Swapping side chains on a nanobody against TonB

The target is Protein TonB from Rufibacter: MKLKNSLLAGLFALMTAGAFAFEAPRTVVQTGKLPVAEHYNGGQDSLVAHLQRSIQYPALAKRNRMQGQCIIGFTLQEDGAITNLKILKEVGGGTGQEALRVVQLLKFKAPGYSQQYSVPVNFKL

The starting binder is a nanobody, numbered sequentially along its chain: QVQLVESGGGLVQAGGSLRLSCTASGRTFGNYAMAWFRQAPGKERDRVSAINWSTGSAWYHDSVKGRFTISRDNAKNTVYLQMNSLKPEDTAVYYCAAIELRPFATSPPQKYWGQGTQVTVSS

Co-folded model of the target and the binder:
Amino acid sequence: MKLKNSLLAGLFALMTAGAFAFEAPRTVVQTGKLPVAEHYNGGQDSLVAHLQRSIQYPALAKRNRMQGQCIIGFTLQEDGAITNLKILKEVGGGTGQEALRVVQLLKFKAPGYSQQYSVPVNFKL
Amino acid sequence: QVQLVESGGGLVQAGGSLRLSCTASGRTFGNYAMAWFRQAPGKERDRVSAINWSTGSAWYHDSVKGRFTISRDNAKNTVYLQMNSLKPEDTAVYYCAAIELRPFATSPPQKYWGQGTQVTVSS
């Protein structure tokens, strides 16, 4: 897997308007909305919580203390189906494959149009 | 920038029909989805139907399938919603929206909204 897409730079922003007021813990920073979250029941907080609860930290990555943010790209279809999943940014040690699995578990409302999105999946020990 | 002007709302008896129109002006190049939303009193705004501007591919919420038809006329920059077999529960303010589509959405998509048009379906 390799990073090859500059479109992800904006989604990796870790700053919020209030980030410096409560920077601990270092969590997923939602400085802008995750665009796809408008199609998720419970919004961005629920989406991020579901991703974090679903992670099964790969043994190789844990053993080698590999941490960071994977980026998964996908198409959200008109009916809410997730297709064309790709690892856009990999941390290693199986984290990219685990991020794919976790994103596949998400269930979105039908947006009524097809659009490509990406989501960050954070691996922190 | 896109400006949207809606028309065609009104009062109609149950079982009747209305046709909504939404004309877009301003910058219209690029990939857009055109959509209809509705908001009944005391309820959240809900998705009704959408159409891809370029391909004409259409989507319908289950509550309107078979009764509503979305269409577009690219030459007139207009999207239509034909509403047949109207029911009192279709009563709402209907909003037209234009949603800019991109290869990957790295920020919330730019959305443009009309002012809304009232549809009232009486028993």
């Amino acid at each position: 897997m390799k990073l090859k897409n500059s479109l992800l730079a904006g989604l990796f922003a870790l700053m919020t308007a209030g980030a410096f007021a409560f920077e601990a813990p270092r969590t997923v920073v939602q400085t802008g909305k995750l665009p796809v979250a408008e199609h998720y029941n419970g919004g961005q907080d629920s989406l991020v919580a579901h991703l974090q609860r679903s992670i099964q930290y790969p043994a190789l990555a844990k053993r080698n203390r590999m941490q960071g943010q994977c980026i998964i790209g996908f198409t959200l279809q008109e009916d809410g189906a997730i297709t064309n999943l790709k690892i856009l940014k990999e941390v290693g040690g199986g984290t990219g494959q685990e991020a794919l699995r976790v994103v596949q578990l998400l269930k979105f409302k039908a947006p009524g149009y097809s659009q490509q999105y990406s989501v960050p999946v954070n691996f922190k020990l | 920038q896109v400006q949207l002007v809606e028309s065609g709302g009104g009062l109609v008896q149950a079982g009747g029909s209305l046709r909504l129109s939404c004309t877009a002006s301003g910058r219209t190049f690029g990939n857009y989805a055109m959509a209809w939303f509705r908001q009944a009193p005391g309820k959240e705004r809900d998705r009704v139907s959408a159409i891809n501007w370029s391909t004409g591919s259409a989507w319908y919420h289950d509550s309107v399938k078979g009764r509503f038809t979305i269409s577009r006329d690219n030459a007139k920059n207009t999207v239509y919603l034909q509403m047949n077999s109207l029911k009192p529960e279709d009563t709402a303010v209907y909003y037209c929206a234009a949603i800019e589509l991109r290869p990957f959405a790295t920020s919330p998509p730019q959305k443009y909204w009309g002012q809304g048009t009232q549809v009232t379906v009486s028993s």

All structures and binding effects described here come from computation, and none has been measured.

What happens with threonine in place of Glu100 and leucine in place of Ser107, both in the binder's CDR3 loop?

Result: The mutant is predicted to bind worse than the starting design, our first incumbent. The original residues only graze target Gln115 and Pro35, respectively. The mutant has no reliable pose, so its contacts cannot explain the loss.

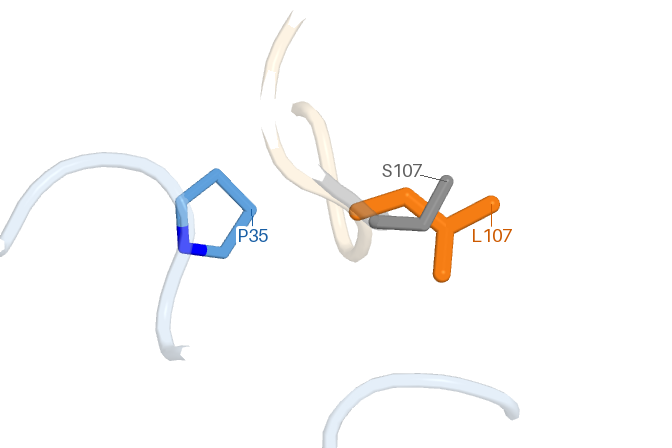
Leucine in place of Ser107 near target Pro35, with the old side chain gray, the new one orange and target residues blue. The close-ups each come from a single predicted structure, whose polar contacts are dashed; the text follows the consensus of the predictions, so the two can differ.

How does CDR3 take tyrosine in place of Phe104 and aspartate in place of Pro108?

Result: The calculation disfavors the pair. In the incumbent, Phe104 rests against target Gly73, Leu88, Gln116 and Tyr117, and Pro108 against target Pro35. Both swaps add polarity at packing contacts, which may be costly, but the mutant's placement is too uncertain to tell.

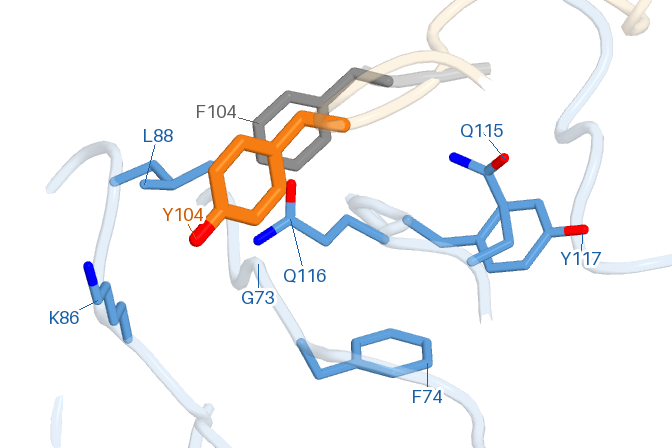
Tyrosine in place of Phe104, with target Gly73, Leu88, Gln116 and Tyr117.

What about leucine in place of Ile99 and phenylalanine in place of Ser107?

Result: Predicted binding is worse. Binder Ile99 lies against target Tyr113, a fit that differently branched leucine might disturb, while phenylalanine adds bulk where serine hardly reaches target Pro35. No dependable pose emerges to test either idea.

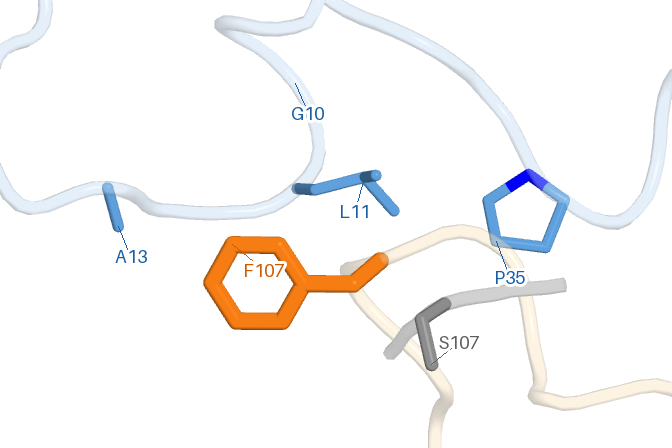
Phenylalanine in place of Ser107, with target Leu11, Ala13 and Pro35.

Suppose we put serine in place of Ala33, tyrosine in place of Phe104 and histidine in place of Lys111?

Result: This mutant is disfavored by the calculation. Ala33, in CDR1, normally sits against target Tyr113, and Lys111, in CDR3, forms a salt bridge with target Glu38. Mostly uncharged histidine would be a poor substitute in that bridge, though with no trustworthy pose this remains a guess.

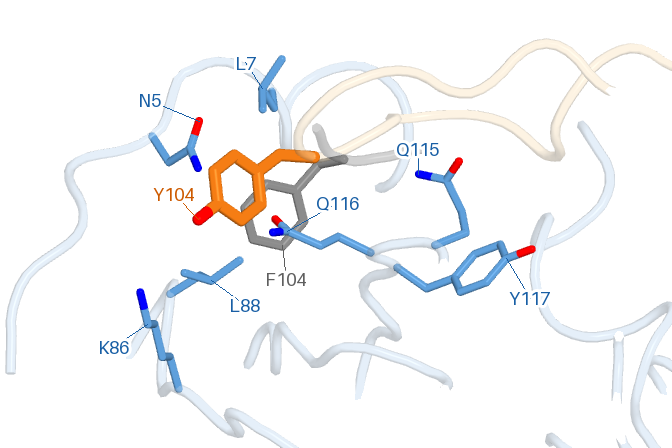
Tyrosine in place of Phe104, laid onto the incumbent's pose near target Leu88, Gln116 and Tyr117.

What comes of lysine in place of Ser57, in CDR2, and isoleucine in place of Phe104?

Result: The mutant is predicted to bind better and becomes the incumbent. Serine scarcely reaches target Glu78, whereas the long, positive lysine lies against it and forms a salt bridge. Ile104 keeps target Gln116 and Tyr117 but gives up Gly73 and Leu88. The bridge is the likelier source of the gain, although the swaps are not tested separately.

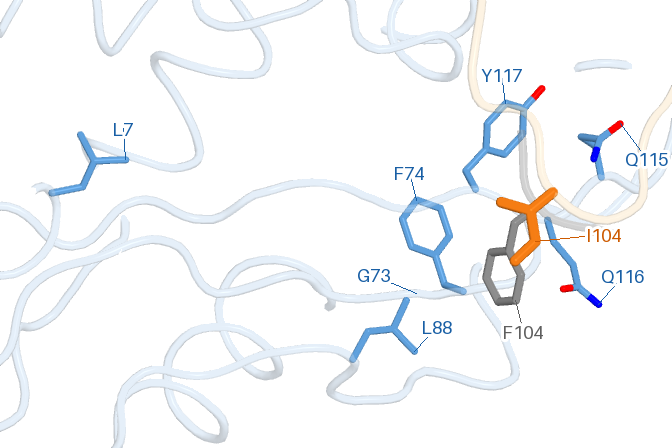
Isoleucine in place of Phe104, with target Gly73, Leu88, Gln116 and Tyr117.

How does glutamate in place of Pro103 fare alongside phenylalanine in place of Ile104?

Result: The calculation disfavors it. Glu103, like the proline, only brushes target Gln115 and Gln116. Phe104 regains target Gly73 and Leu88 but leaves Tyr117, and binder Ala105 stops packing against target Gln115. A looser fit along this target strand may be the cost.

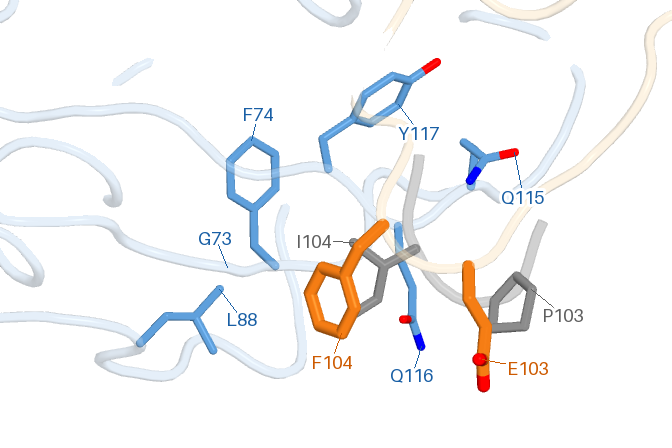
Phenylalanine in place of Ile104 and glutamate in place of Pro103, with target Leu88 and Gln115 to Tyr117.

And glutamate in place of Pro103 with leucine in place of Pro109?

Result: This pair is favored by the calculation, and both swaps carry forward. Glu103 still makes little contact. Pro109 only skims target Glu38 and Tyr113, but leucine settles against target Tyr113 and Gln115. A longer hydrophobic side chain meeting the tyrosine ring plausibly accounts for the gain.

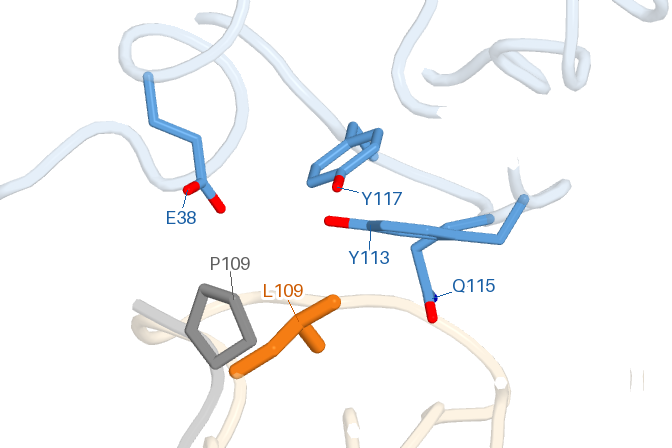
Leucine in place of Pro109, with target Glu38, Tyr113, Gln115 and Tyr117.

What follows from glutamate in place of Lys57, isoleucine in place of Thr106 and lysine in place of Leu109?

Result: The mutant is predicted to bind far worse. The salt bridge with target Glu78 gives way to two neighboring negative charges, which should repel. Lys109 hydrogen-bonds to target Gln115 but loses the packing against Tyr113, while position 106 stays marginal to target Pro35. Both the charge reversal and the lost packing could contribute.

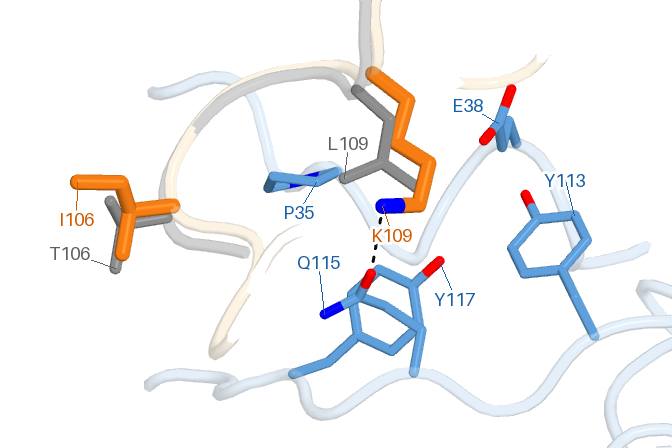
Lysine in place of Leu109 and isoleucine in place of Thr106, with target Pro35, Tyr113 and Gln115.

How about threonine in place of Glu103, valine in place of Ile104 and arginine in place of Leu109?

Result: The calculation strongly disfavors this combination. Thr103 remains peripheral, and the smaller Val104 still meets target Gln116 and Tyr117. Arg109 lies against target Tyr113 and hydrogen-bonds to it, but loses Gln115. Placing a charge on that surface may be costly, though the contacts hardly explain so large a drop.

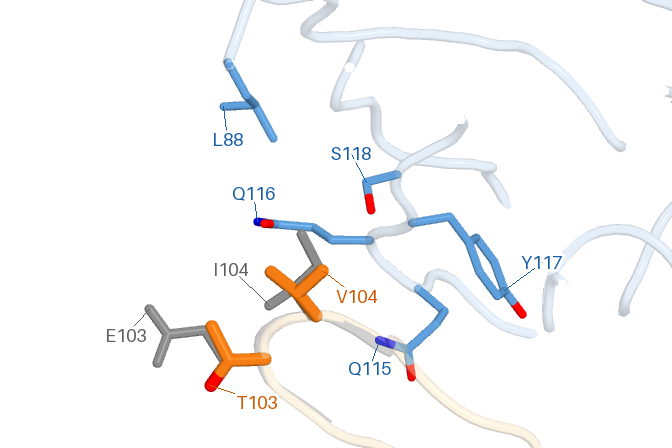
Valine in place of Ile104 and threonine in place of Glu103, with target Gln115 to Ser118.

What if we use valine in place of Arg102, leucine in place of Ile104 and serine in place of Leu109?

Result: Binding is predicted to be worse. Val102 preserves the backbone hydrogen bond to target Gln115, and Leu104 keeps isoleucine's partners. Ser109 trades packing on target Tyr113 and Gln115 for hydrogen bonds to Glu38 and Tyr113. Such bonds compete with water and may not repay the lost hydrophobic contact.

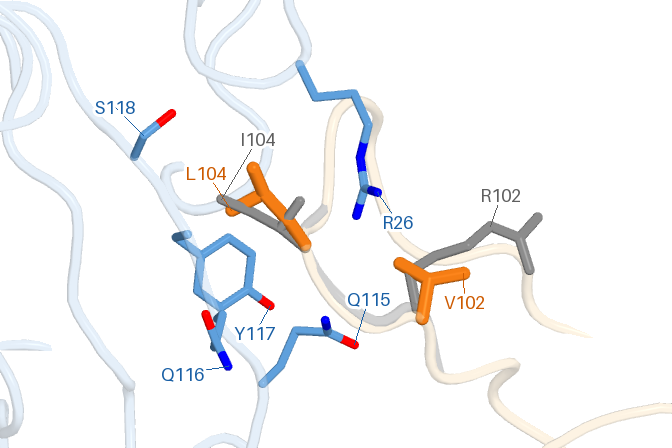
Leucine in place of Ile104 and valine in place of Arg102, with target Gln115 to Ser118.

Where does glutamine in place of Arg102, with phenylalanine in place of Ile104, leave us?

Result: Predicted binding is about the same, so the incumbent stays. Gln102 keeps the bond to target Gln115, which needs only the binder's backbone. Phe104 adds target Phe22, Leu88 and Ser118 to its partners, and binder Glu103 gains a backbone hydrogen bond to target Gln116. The extra contacts bring no net benefit, for reasons the structure leaves unclear.

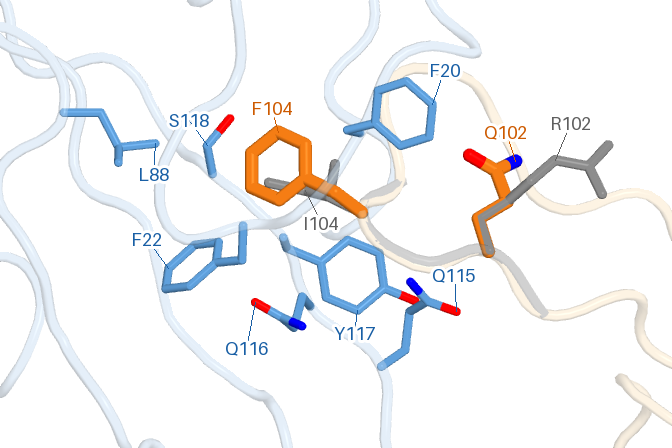
Phenylalanine in place of Ile104 and glutamine in place of Arg102, with target Phe22, Leu88 and Gln115 to Ser118.

What does aspartate do in place of both Thr106 and Leu109?

Result: The mutant is disfavored by the calculation. The pose shifts, and Asp106 only grazes target Val28 and Pro35. Asp109 loses target Gln115 but hydrogen-bonds to Glu38, His39, Tyr113 and Tyr117. It also brings its negative charge close to that of Glu38, and repulsion may outweigh the new bonds.

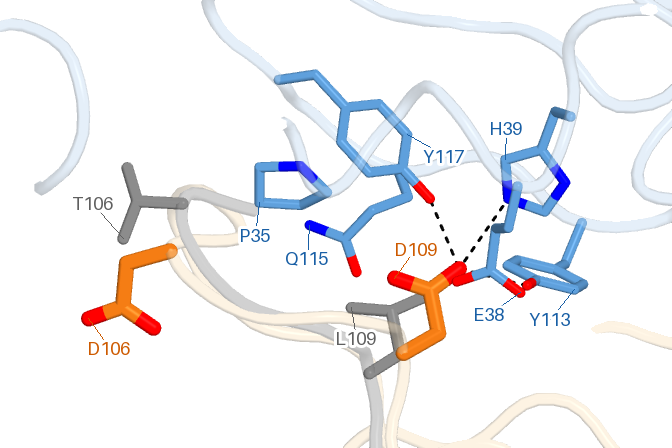
Aspartate in place of Leu109 and Thr106, with target Pro35, Glu38, His39 and Tyr113.

What about phenylalanine in place of Ile104, tryptophan in place of Thr106 and glutamate in place of Ser107?

Result: The mutant is predicted to bind better, and all three swaps enter the incumbent. Where threonine barely reaches target Pro35, the broad tryptophan ring lies against target Thr27 and Ser118. Phe104 holds target Gln116 and Tyr117, Glu107 remains at the fringe, and binder Glu103 gains its backbone bond to target Gln116. That bond and Phe104 also appeared in the mutant that made no difference, which points to Trp106 without isolating it.

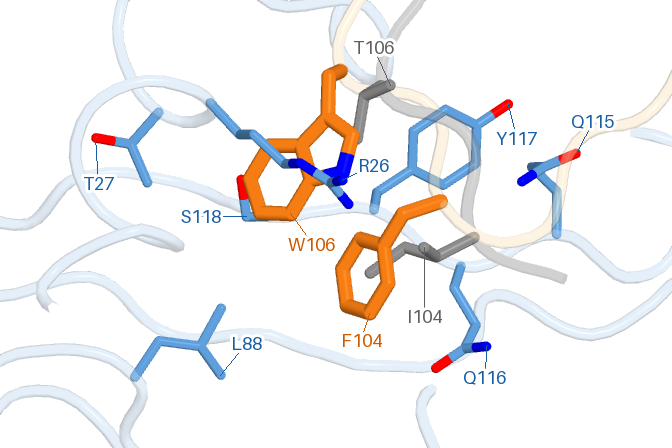
Phenylalanine in place of Ile104 and tryptophan in place of Thr106, with target Thr27 and Gln116 to Ser118.

How does the interface respond to isoleucine in place of Ala50, phenylalanine in place of Leu101 and tyrosine in place of Phe104?

Result: Predicted binding is far worse. Each larger residue keeps its target partners: Gly112 for Ile50 in CDR2, Tyr113 for Phe101, and Gln116 and Tyr117 for Tyr104. Ile50 also reaches target Tyr113, and framework Arg47 gains a bond to the backbone of target Pro111. But the pose moves, binder Ala33 leaves Tyr113, and Glu103 loses its backbone bond. Crowding around Tyr113 is a reasonable suspicion.

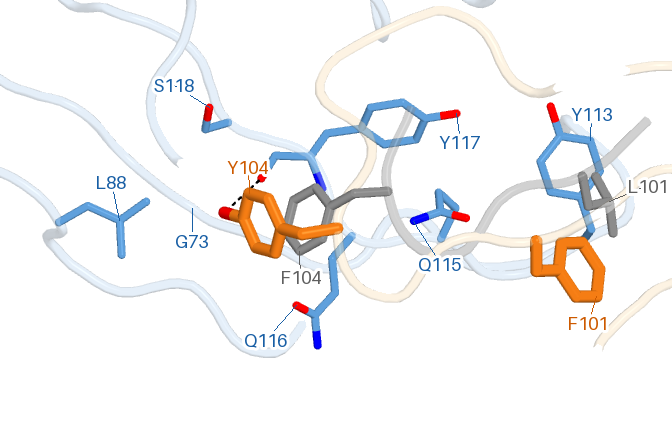
Tyrosine in place of Phe104 and phenylalanine in place of Leu101, with target Tyr113, Gln116 and Tyr117.

What happens with leucine in place of Ala105 and isoleucine in place of Leu109?

Result: The pair is heavily disfavored by the calculation. Leu105 keeps target Gln115 and Tyr117 and adds Pro35, but alanine's backbone-to-backbone hydrogen bond with target Gln116 disappears, as does the bond from binder Glu103. Ile109 makes no lasting contact. Extra bulk at 105 may pry the loop off the strand, and isoleucine's branching may not suit leucine's niche.

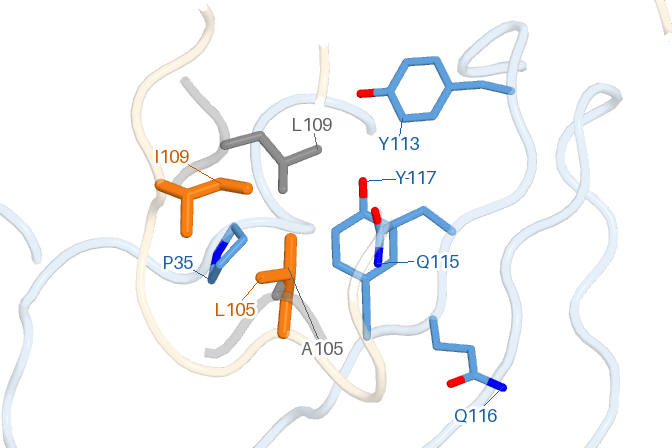
Leucine in place of Ala105 and isoleucine in place of Leu109, with target Pro35, Tyr113 and Gln115 to Tyr117.

And arginine in place of Leu101 with leucine in place of Phe104?

Result: This mutant is predicted to bind much worse. The pose shifts and neither new residue holds a steady contact, so position 101 loses target Tyr113 and position 104 loses target Gln116 and Tyr117. Leu104 kept those partners in an earlier mutant, making the charged Arg101 the likelier cause.

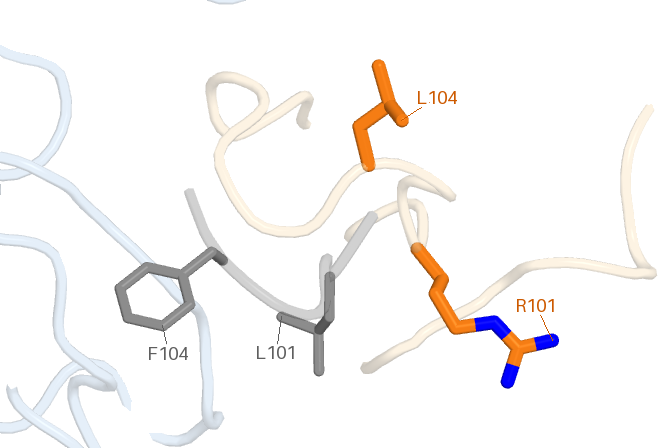
Leucine in place of Phe104 and arginine in place of Leu101, with no target residue close enough to draw.

What of proline in place of Leu101 and leucine in place of Glu103?

Result: The calculation disfavors it by a wide margin. In the incumbent, Leu101 covers target Tyr113 and the backbone of Glu103 bonds to target Gln116. Proline restricts the backbone and could distort this stretch of CDR3, but there is no credible pose to check.

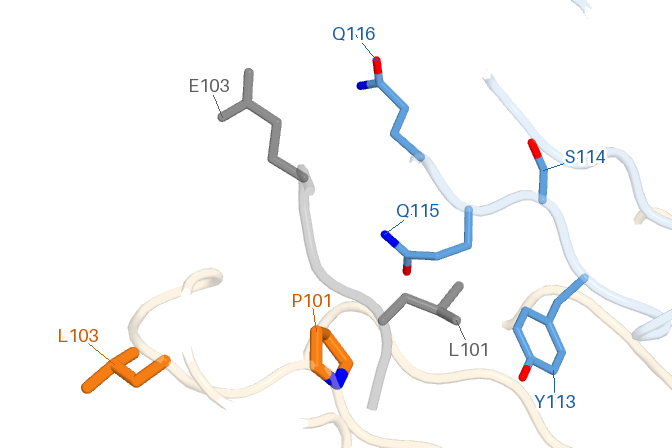
Proline in place of Leu101 and leucine in place of Glu103, laid onto the incumbent's pose near target Tyr113 to Gln116.

What comes of serine in place of Lys57, glutamine in place of Arg102 and serine in place of Trp106?

Result: Far worse binding is predicted, and the pose shifts. Gln102 again preserves the backbone bond to target Gln115. The short serines forfeit the salt bridge with target Glu78 and the packing against target Thr27 and Ser118, supporting the idea that Lys57, Trp106 or both matter.

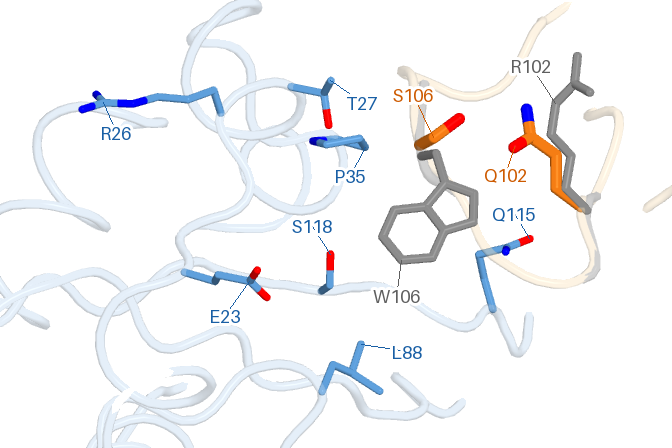
Serine in place of Trp106 and glutamine in place of Arg102, with target Thr27, Pro35, Gln115 and Ser118.

The best design overall is the incumbent carrying Lys57, Glu103, Trp106, Glu107 and Leu109, with Phe104 restored. It has a confidently modelled interface and is predicted to bind far better than the start.

Its sequence is: QVQLVESGGGLVQAGGSLRLSCTASGRTFGNYAMAWFRQAPGKERDRVSAINWSTGKAWYHDSVKGRFTISRDNAKNTVYLQMNSLKPEDTAVYYCAAIELREFAWEPLQKYWGQGTQVTVSS

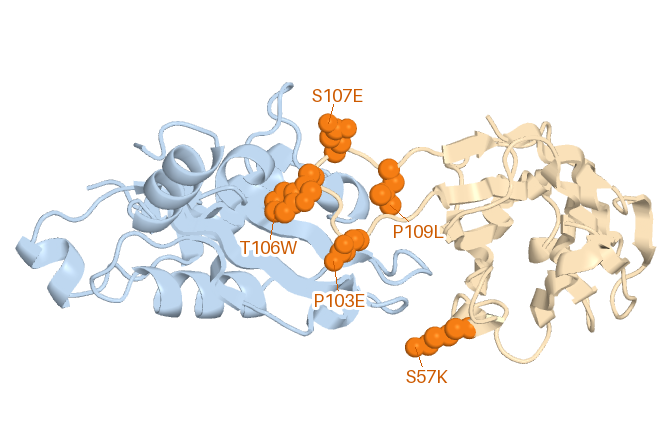
The final complex, with the target pale blue, the binder pale orange and side chains that differ from the start as orange spheres.

So what does TonB want? Since swaps always came in groups, individual preferences are inferences. The predictions favor nonpolar side chains around target Tyr113, supplied by binder Ala33, Ile99, Leu101 and Leu109, with small Ala50 and broad Trp59 against neighboring target Gly112. They favor backbone hydrogen bonds from binder positions 102, 103 and 105 to target Gln115 and Gln116, with alanine at 105 and phenylalanine or isoleucine at 104 against target Tyr117. At the edges, they favor a large ring at 106 for target Thr27 and Ser118, and lysines at 57 and 111 for target Glu78 and Glu38. Framework Arg47 contributes bonds to target His39 and Ala110, though it was never varied.

The predictions argue against negative charge beside those target glutamates, added bulk at 50 or 105, tyrosine at 104, and replacing either Leu101 or Leu109. At 109 in particular, every mutant that traded leucine for hydrogen bonds was disfavored.